Mutating a minibinder against a Stenotrophomonas gas vesicle protein

The target, a gas vesicle protein from Stenotrophomonas, had this sequence: MNGTTQEPTIGLAEEILKGLVEKDGVGRDHFLQFLIGGLNKDSSAAIGVTLTVGGSQISGDLIGGAAYFEEFSSAFAKAFGRGDEAATAGLKQSMNKFGDVYRSNGSEADAESDADSPPPVYVHMRNAQQFAPGGLPIPGNGCLWRGKLSAVDGFSLGKLSVDK

The starting binder was a 73-residue miniprotein: VIDPREDFAAILRVLSERFEDFDPDEVDLDDVVSMAFRDDGGDPELTIIFADGTTVSFSARSGRLTEERRPRR

Computed backbone of the complex, before any changes:
Amino acid sequence: MNGTTQEPTIGLAEEILKGLVEKDGVGRDHFLQFLIGGLNKDSSAAIGVTLTVGGSQISGDLIGGAAYFEEFSSAFAKAFGRGDEAATAGLKQSMNKFGDVYRSNGSEADAESDADSPPPVYVHMRNAQQFAPGGLPIPGNGCLWRGKLSAVDGFSLGKLSVDK
Amino acid sequence: VIDPREDFAAILRVLSERFEDFDPDEVDLDDVVSMAFRDDGGDPELTIIFADGTTVSFSARSGRLTEERRPRR
Repeated sequence: MNGTTQEPTIGLAEEILKGLVEKDGVGRDHFLQFLIGGLNKDSSAAIGVTLTVGGSQISGDLIGGAAYFEEFSSAFAKAFGRGDEAATAGLKQSMNKFGDVYRSNGSEADAESDADSPPPVYVHMRNAQQFAPGGLPIPGNGCLWRGKLSAVDGFSLGKLSVDK
Repeated sequence: VIDPREDFAAILRVLSERFEDFDPDEVDLDDVVSMAFRDDGGDPELTIIFADGTTVSFSARSGRLTEERRPRR
């Protein structure tokens, strides 16, 4: 009678998780995607992580999109505003507007469009240290980093070389 | 509500106003996998990383556009 019900142990729980979050069609790390969803709802939160992207590692603080664009818009506009205060302010406003997607996730439109608004597909980091293919860290305080979740081949919690 | 991919397009458009040799219409956004923004020496630099490992860097103070084609093995 219950021929479609799988054994209740590990297979059922795993199948439910895969069915609920596997709609992006690639080998994404769905646990990372879940963490990003939480970070997008709390712009003050950050989690230390190490990502593998394209055979290289990036280690830093995973943050939400609103926090990312607040910081990016300020730094980008300062760098590319050419010392013109009005142009800098306009550029900052233009770039920070993209953070509004993440700031308005609690709006009624976002709540009603879960089928048309798939889970987060981008990863944001601050203080991201890139490691060259020899495993050598790139010097400095790190960078602001934004990338496709689908480009992440793996991740771990915690920053690389915390002890070394 | 803004499509998250539109931020890459808007960034590329701003860069095209500052770097004459850069044509944002030749960038396939599906090929862009990440970008990094770093200021570690007084010349802020935005780097776009493509799926084939190619990078394009935009140095704000020097005004240099650098393209490096580095296919991975």

The site combined a greasy helical face, including target Phe69, Phe72, Phe76, Phe80, Met95 and Phe98, with a strand edge running from Leu144 to Lys148. The binder laid its first helix on the face and paired its first strand with the edge through backbone hydrogen bonds. All structures and outcomes here were computed rather than measured, so every binding effect is a prediction.

The first step, Asp30Leu, came out equivalent to the starting design in predicted binding and was not kept. This binder loop residue hydrogen-bonded to target Lys148 through its backbone, which leucine did just as well.

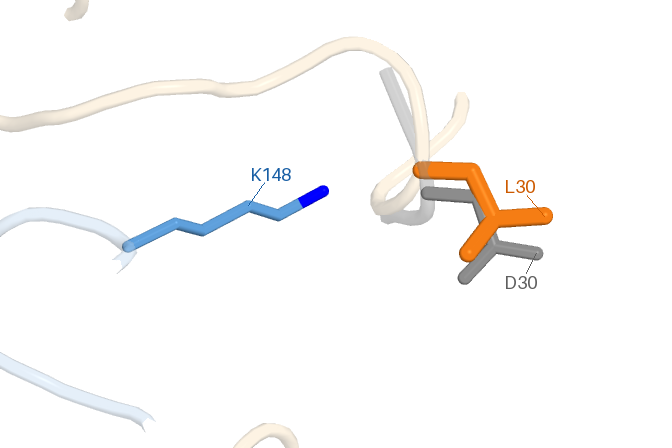
Asp30Leu beside target Lys148, with the old side chain gray, the new one orange and target residues blue. The close-ups each come from a single predicted structure, whose polar contacts are dashed; the description keeps to bonds found in a majority of the models.

Asp7Phe, in the first helix, strengthened the modeled interaction and became the current lead. The aspartate had lain against target Phe69 and Phe98 and formed a salt bridge with Arg146. Phenylalanine gave up the bridge but touched all of these and reached Phe72, while binder Ile11 picked up target Met95. In such aromatic surroundings, burying a ring was probably worth more than the ion pair.

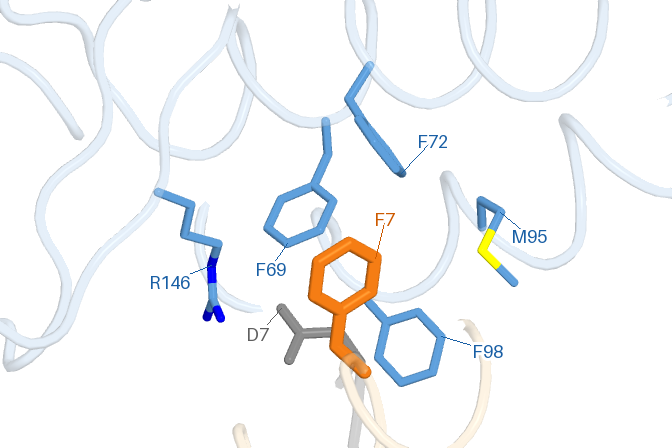
Asp7Phe with target Phe69, Phe72, Met95, Phe98 and Arg146.

The predicted affinity of Ile2Leu/Leu46Phe roughly equaled that of the current lead, which stayed. Near the binder's N-terminus, Leu2 added target Val101 to the existing Phe98 contact, and on the second strand Phe46 added Phe80 to Phe72 and Phe76. Binder Met35 meanwhile traded target Phe72 for Arg146, so gains and losses may have canceled.

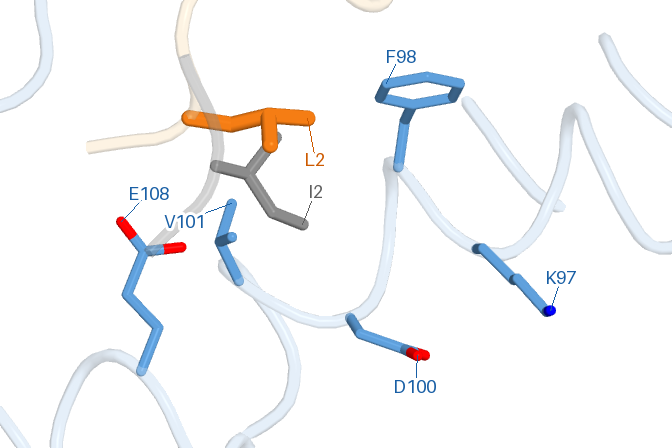
Ile2Leu near target Lys97, Phe98 and Val101.

With Glu68Gly, computed binding stayed put, and the mutation was dropped. Neither residue made steady contact with the target from this position on the binder's fourth strand.

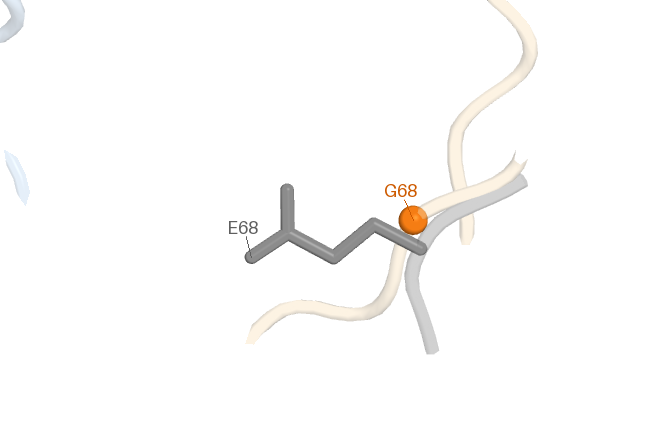
Glu68Gly, with no target residue close enough to draw.

When the binder carried Ala10Trp/Ile11Tyr, its predicted affinity fell sharply, and the pair was discarded. In the first helix, Trp10 reached beyond target Phe98 to Ser94 and Met95, and Tyr11 kept isoleucine's partners Phe72, Phe76 and Met95. Farther along, however, binder Arg18 stopped packing against target Phe80 and Arg82. The bulkier side chains may have propped the helix away from the face, though neither can be blamed individually.

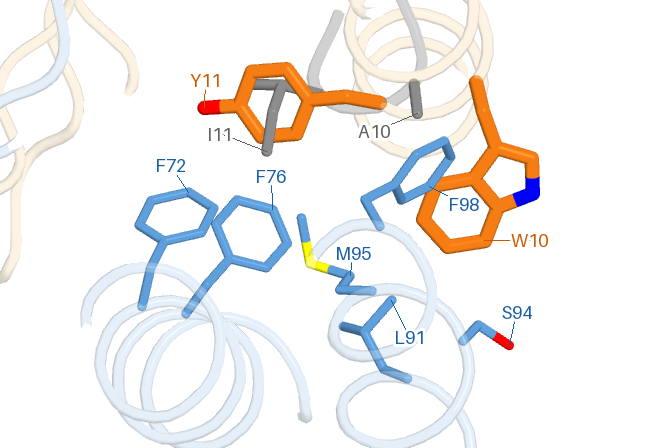
Ala10Trp/Ile11Tyr with target Phe72, Phe76, Met95 and Phe98.

Phe19Lys was a downgrade to modeled binding and was left behind. From the loop after the first helix, phenylalanine had rested on target Phe80, whereas lysine found no steady partner. Binder Phe58 came into contact with Phe80, but this apparently did not make up for replacing a hydrophobic ring with a charge.

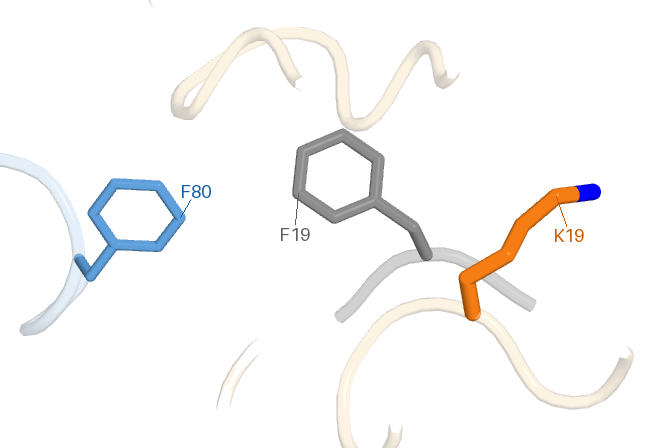
Phe19Lys beside target Phe80.

Phe8Tyr/Met35Ile was predicted to bind better and became the current lead, on top of Asp7Phe. The helix residue Phe8 had touched target Tyr122; tyrosine instead lay against Arg146 and hydrogen-bonded to it. On the first strand, Ile35 preserved methionine's Phe72 contact and backbone pairing with Arg146, and binder Phe37 and Leu46 both gained target Phe80. The new hydroxyl could have helped, as could a beta-branched residue well suited to a strand, but the mutations were not tested apart.

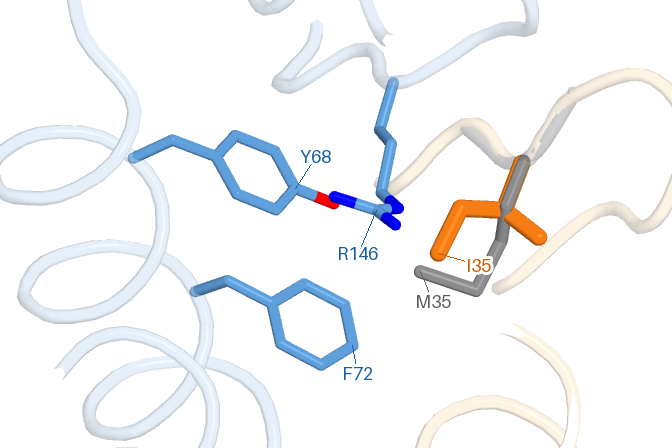
Met35Ile with target Tyr68, Phe72 and Arg146.

Glu6Leu left the predicted interaction essentially alone and was not retained. Both side chains leaned from the first helix onto target Phe98, so making this contact greasier seemed to add little.

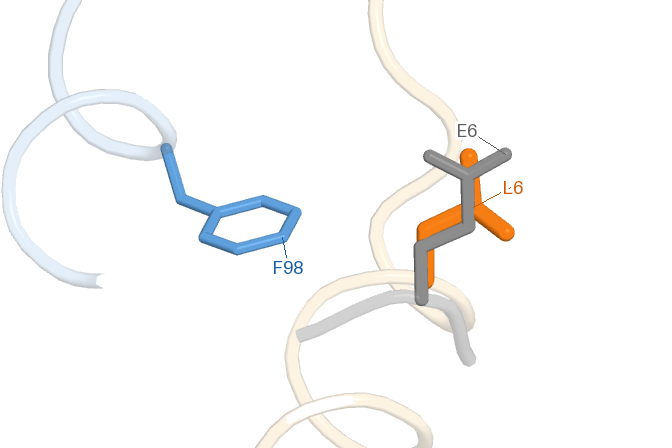
Glu6Leu beside target Phe98.

The affinity computed for Ala51Glu about matched that of the current lead, which stood. Alanine had no steady target contact from this loop, and glutamate formed a salt bridge with target Lys148. An exposed ion pair often barely repays the water it displaces, which may explain the flat result.

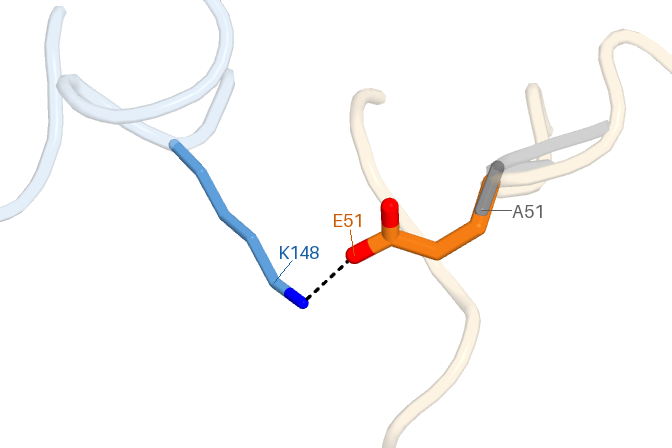
Ala51Glu beside target Lys148.

Modeled binding hardly moved with Asp40Ile, and it was set aside. The aspartate, in the loop after the first strand, had only grazed target Pro139, Gly140 and Asn141. Isoleucine lost even that, suggesting those contacts contributed little.

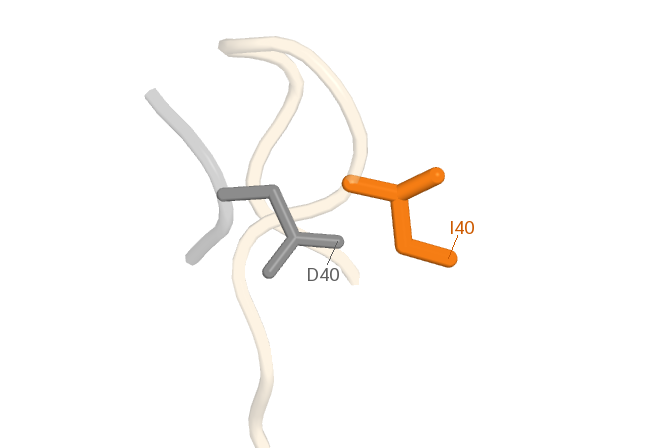
Asp40Ile, with the old binder laid onto the new pose and no target residue close enough to draw.

With Asp39Glu/Asp40Glu in place, predicted affinity held steady, so the current lead remained. The longer side chains did reach farther: Glu39 met target Ala75, and Glu40 settled against Gly140 and Asn141, hydrogen-bonding to the latter's backbone. These contacts were probably too peripheral to matter.

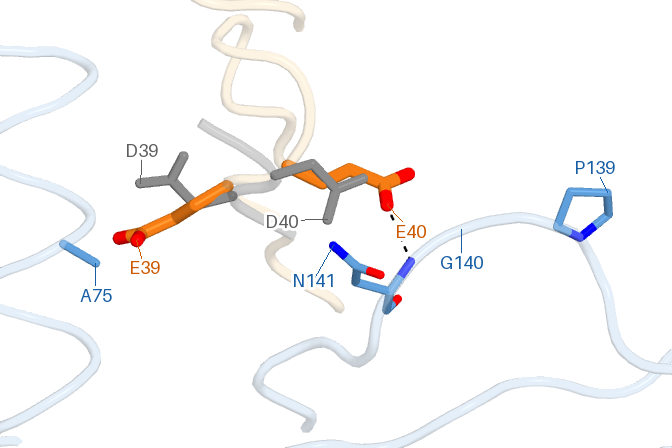
Asp39Glu/Asp40Glu with target Ala75, Pro139, Gly140 and Asn141.

Leu65Val was a neutral mutation for computed binding and was not adopted. Neither side chain steadily touched the target from the fourth strand. Binder Phe37 and Leu46 lost target Phe80 here, as they had in some other neutral steps, so those particular contacts looked marginal.

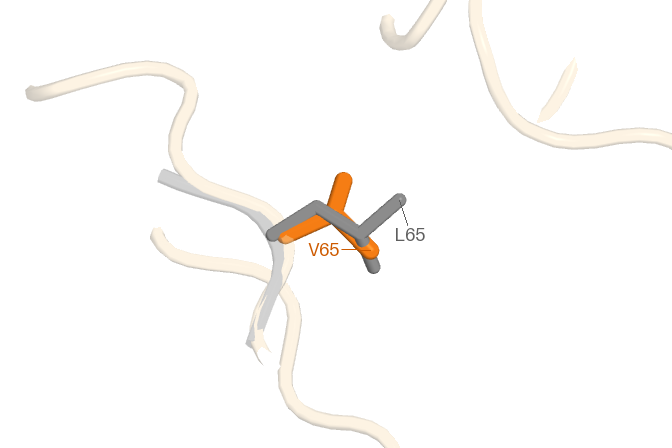
Leu65Val, with no target residue close enough to draw.

Asp30Arg was about level with the current lead in predicted binding and was dropped. The backbone hydrogen bond to target Lys148 survived the charge reversal. Acidic, greasy and basic residues all served here, as one would expect of a main-chain contact.

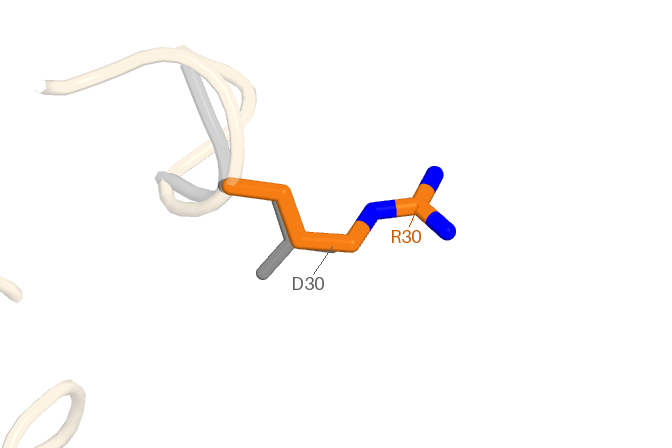
Asp30Arg, with no target residue close enough to draw.

Glu6Leu/Asp40Glu made no real difference to the modeled interaction and was not kept. Leu6 only brushed target Phe98, and Glu40 skimmed Pro139 and Gly140 without the Asn141 hydrogen bond seen earlier.

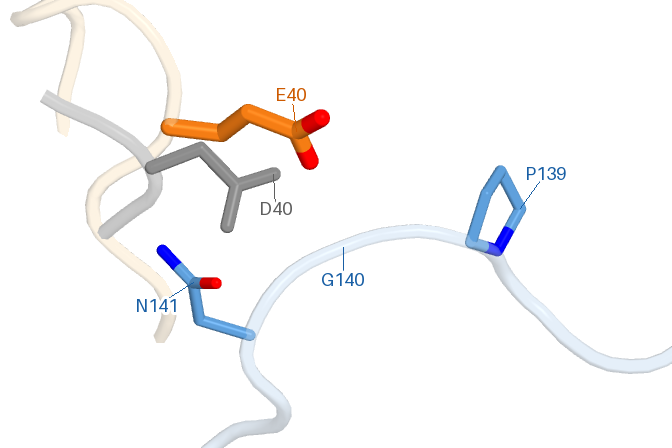
Asp40Glu near target Pro139, Gly140 and Asn141.

Arg38Ala gave much the same predicted affinity as the current lead, which was retained. At the end of the first strand, arginine had rested on target Cys143, while alanine touched Pro139. The long, charged side chain appeared dispensable.

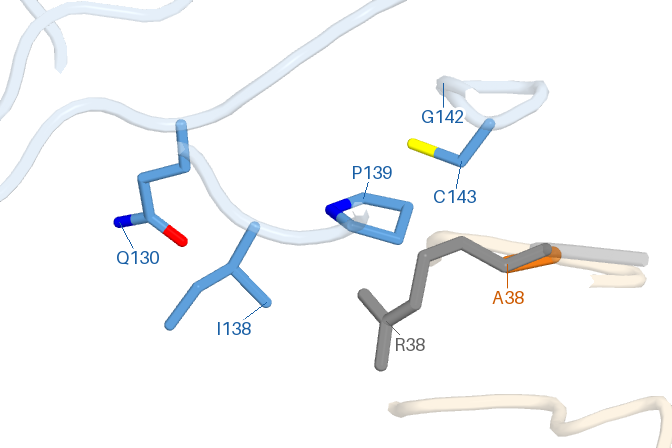
Arg38Ala near target Pro139, Gly142 and Cys143.

Computed binding stayed where it was with Ala60Ser, which was passed over. Both small residues sat against target Ala79 and Phe80 from a binder loop, and the added hydroxyl brought no new contact.

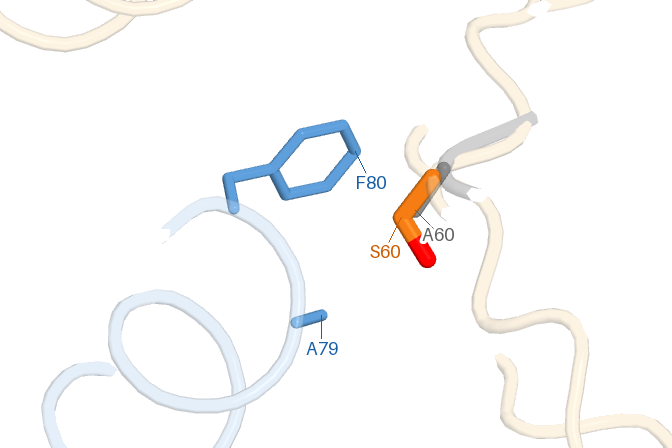
Ala60Ser with target Ala79 and Phe80.

Once the binder carried Ile35Phe, its predicted affinity dropped, so isoleucine stayed. Backbone pairing with target Arg146 persisted, but the side chain lost Phe72, and binder Phe37 and Phe58 lost target Phe80. A rigid ring probably fitted poorly in a space that had accepted methionine and isoleucine.

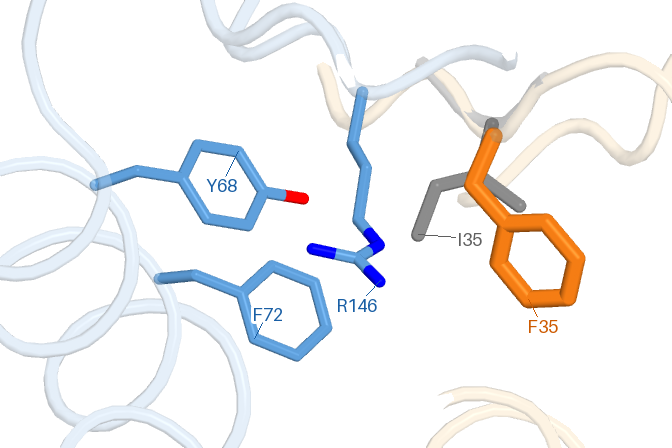
Ile35Phe with target Tyr68, Phe72 and Arg146.

Ile11Arg/Phe37Val was a severe downgrade to predicted binding and was discarded. Ile11 had nestled against target Phe72, Phe76 and Met95, while Phe37, on the first strand, had spanned Phe72, Ala75, Phe76, Ala79 and Phe80 and paired its backbone with Leu144. The mutant could not be placed on the target with confidence, so its contacts are unknown. Burying a charge and removing a large ring were both plausible causes, and this step could not separate them.

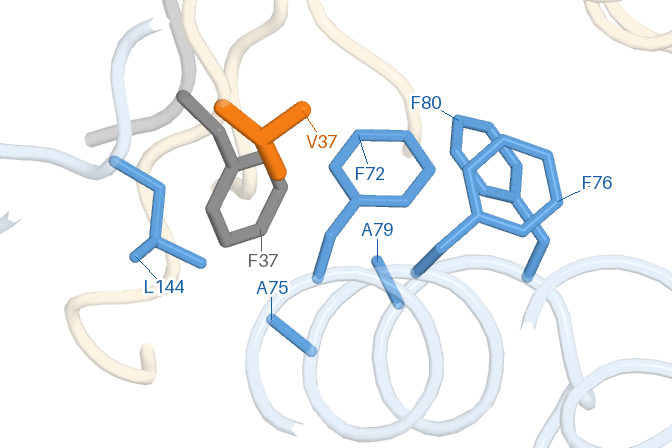
Phe37Val with target Phe72, Ala75, Phe76, Ala79, Phe80 and Leu144.

Glu6Phe came out on a par with the current lead in modeled binding and was not taken up. Like glutamate and leucine, the ring touched only target Phe98, suggesting a rim position with little to bury.

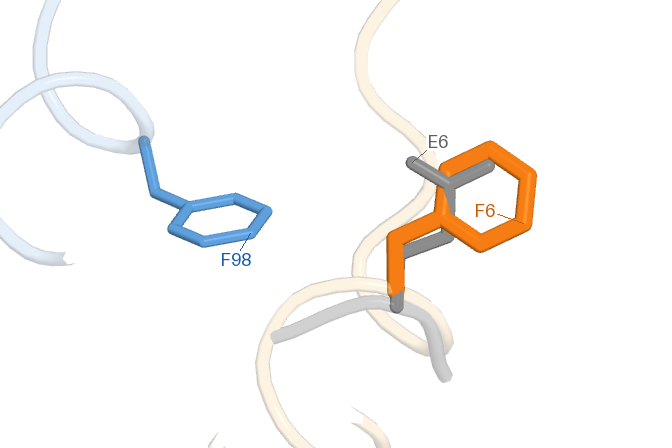
Glu6Phe beside target Phe98.

The best design overall was therefore Asp7Phe/Phe8Tyr/Met35Ile, predicted to bind better than the start and with a confidently modeled interface. Its sequence was: VIDPREFYAAILRVLSERFEDFDPDEVDLDDVVSIAFRDDGGDPELTIIFADGTTVSFSARSGRLTEERRPRR

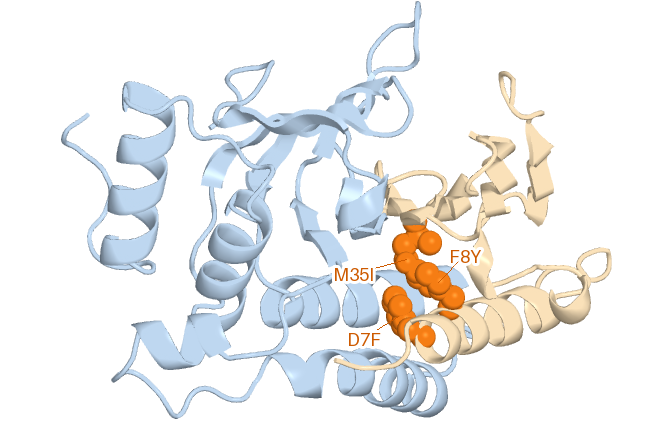
The final complex, with the target pale blue, the binder pale orange and the side chains that differ from the start as orange spheres.

The predictions favored a binder that covered the target's aromatic face with well-fitted hydrophobic side chains while pairing its backbone along target Leu144 to Lys148. At binder position 7 they preferred a ring among target Phe69, Phe72 and Phe98, even at the cost of a salt bridge, and at 19 they preferred phenylalanine to lysine beside target Phe80. Binder Tyr8, hydrogen-bonded to target Arg146, and Ile35, against Phe72, were favored as a pair. Ile11 and Phe37 lay at the heart of the interface and seemed best left alone, although each was only changed alongside another residue.

The models argued against large aromatics at binder positions 10 and 11 together, a ring at 35, and a charge at 11 combined with a smaller residue at 37. Extra grease, salt bridges or hydrogen bonds around the rim, at binder positions 6, 30, 39, 40 and 51, brought no predicted gain; what seemed to count was the fit against the target's cluster of phenylalanines.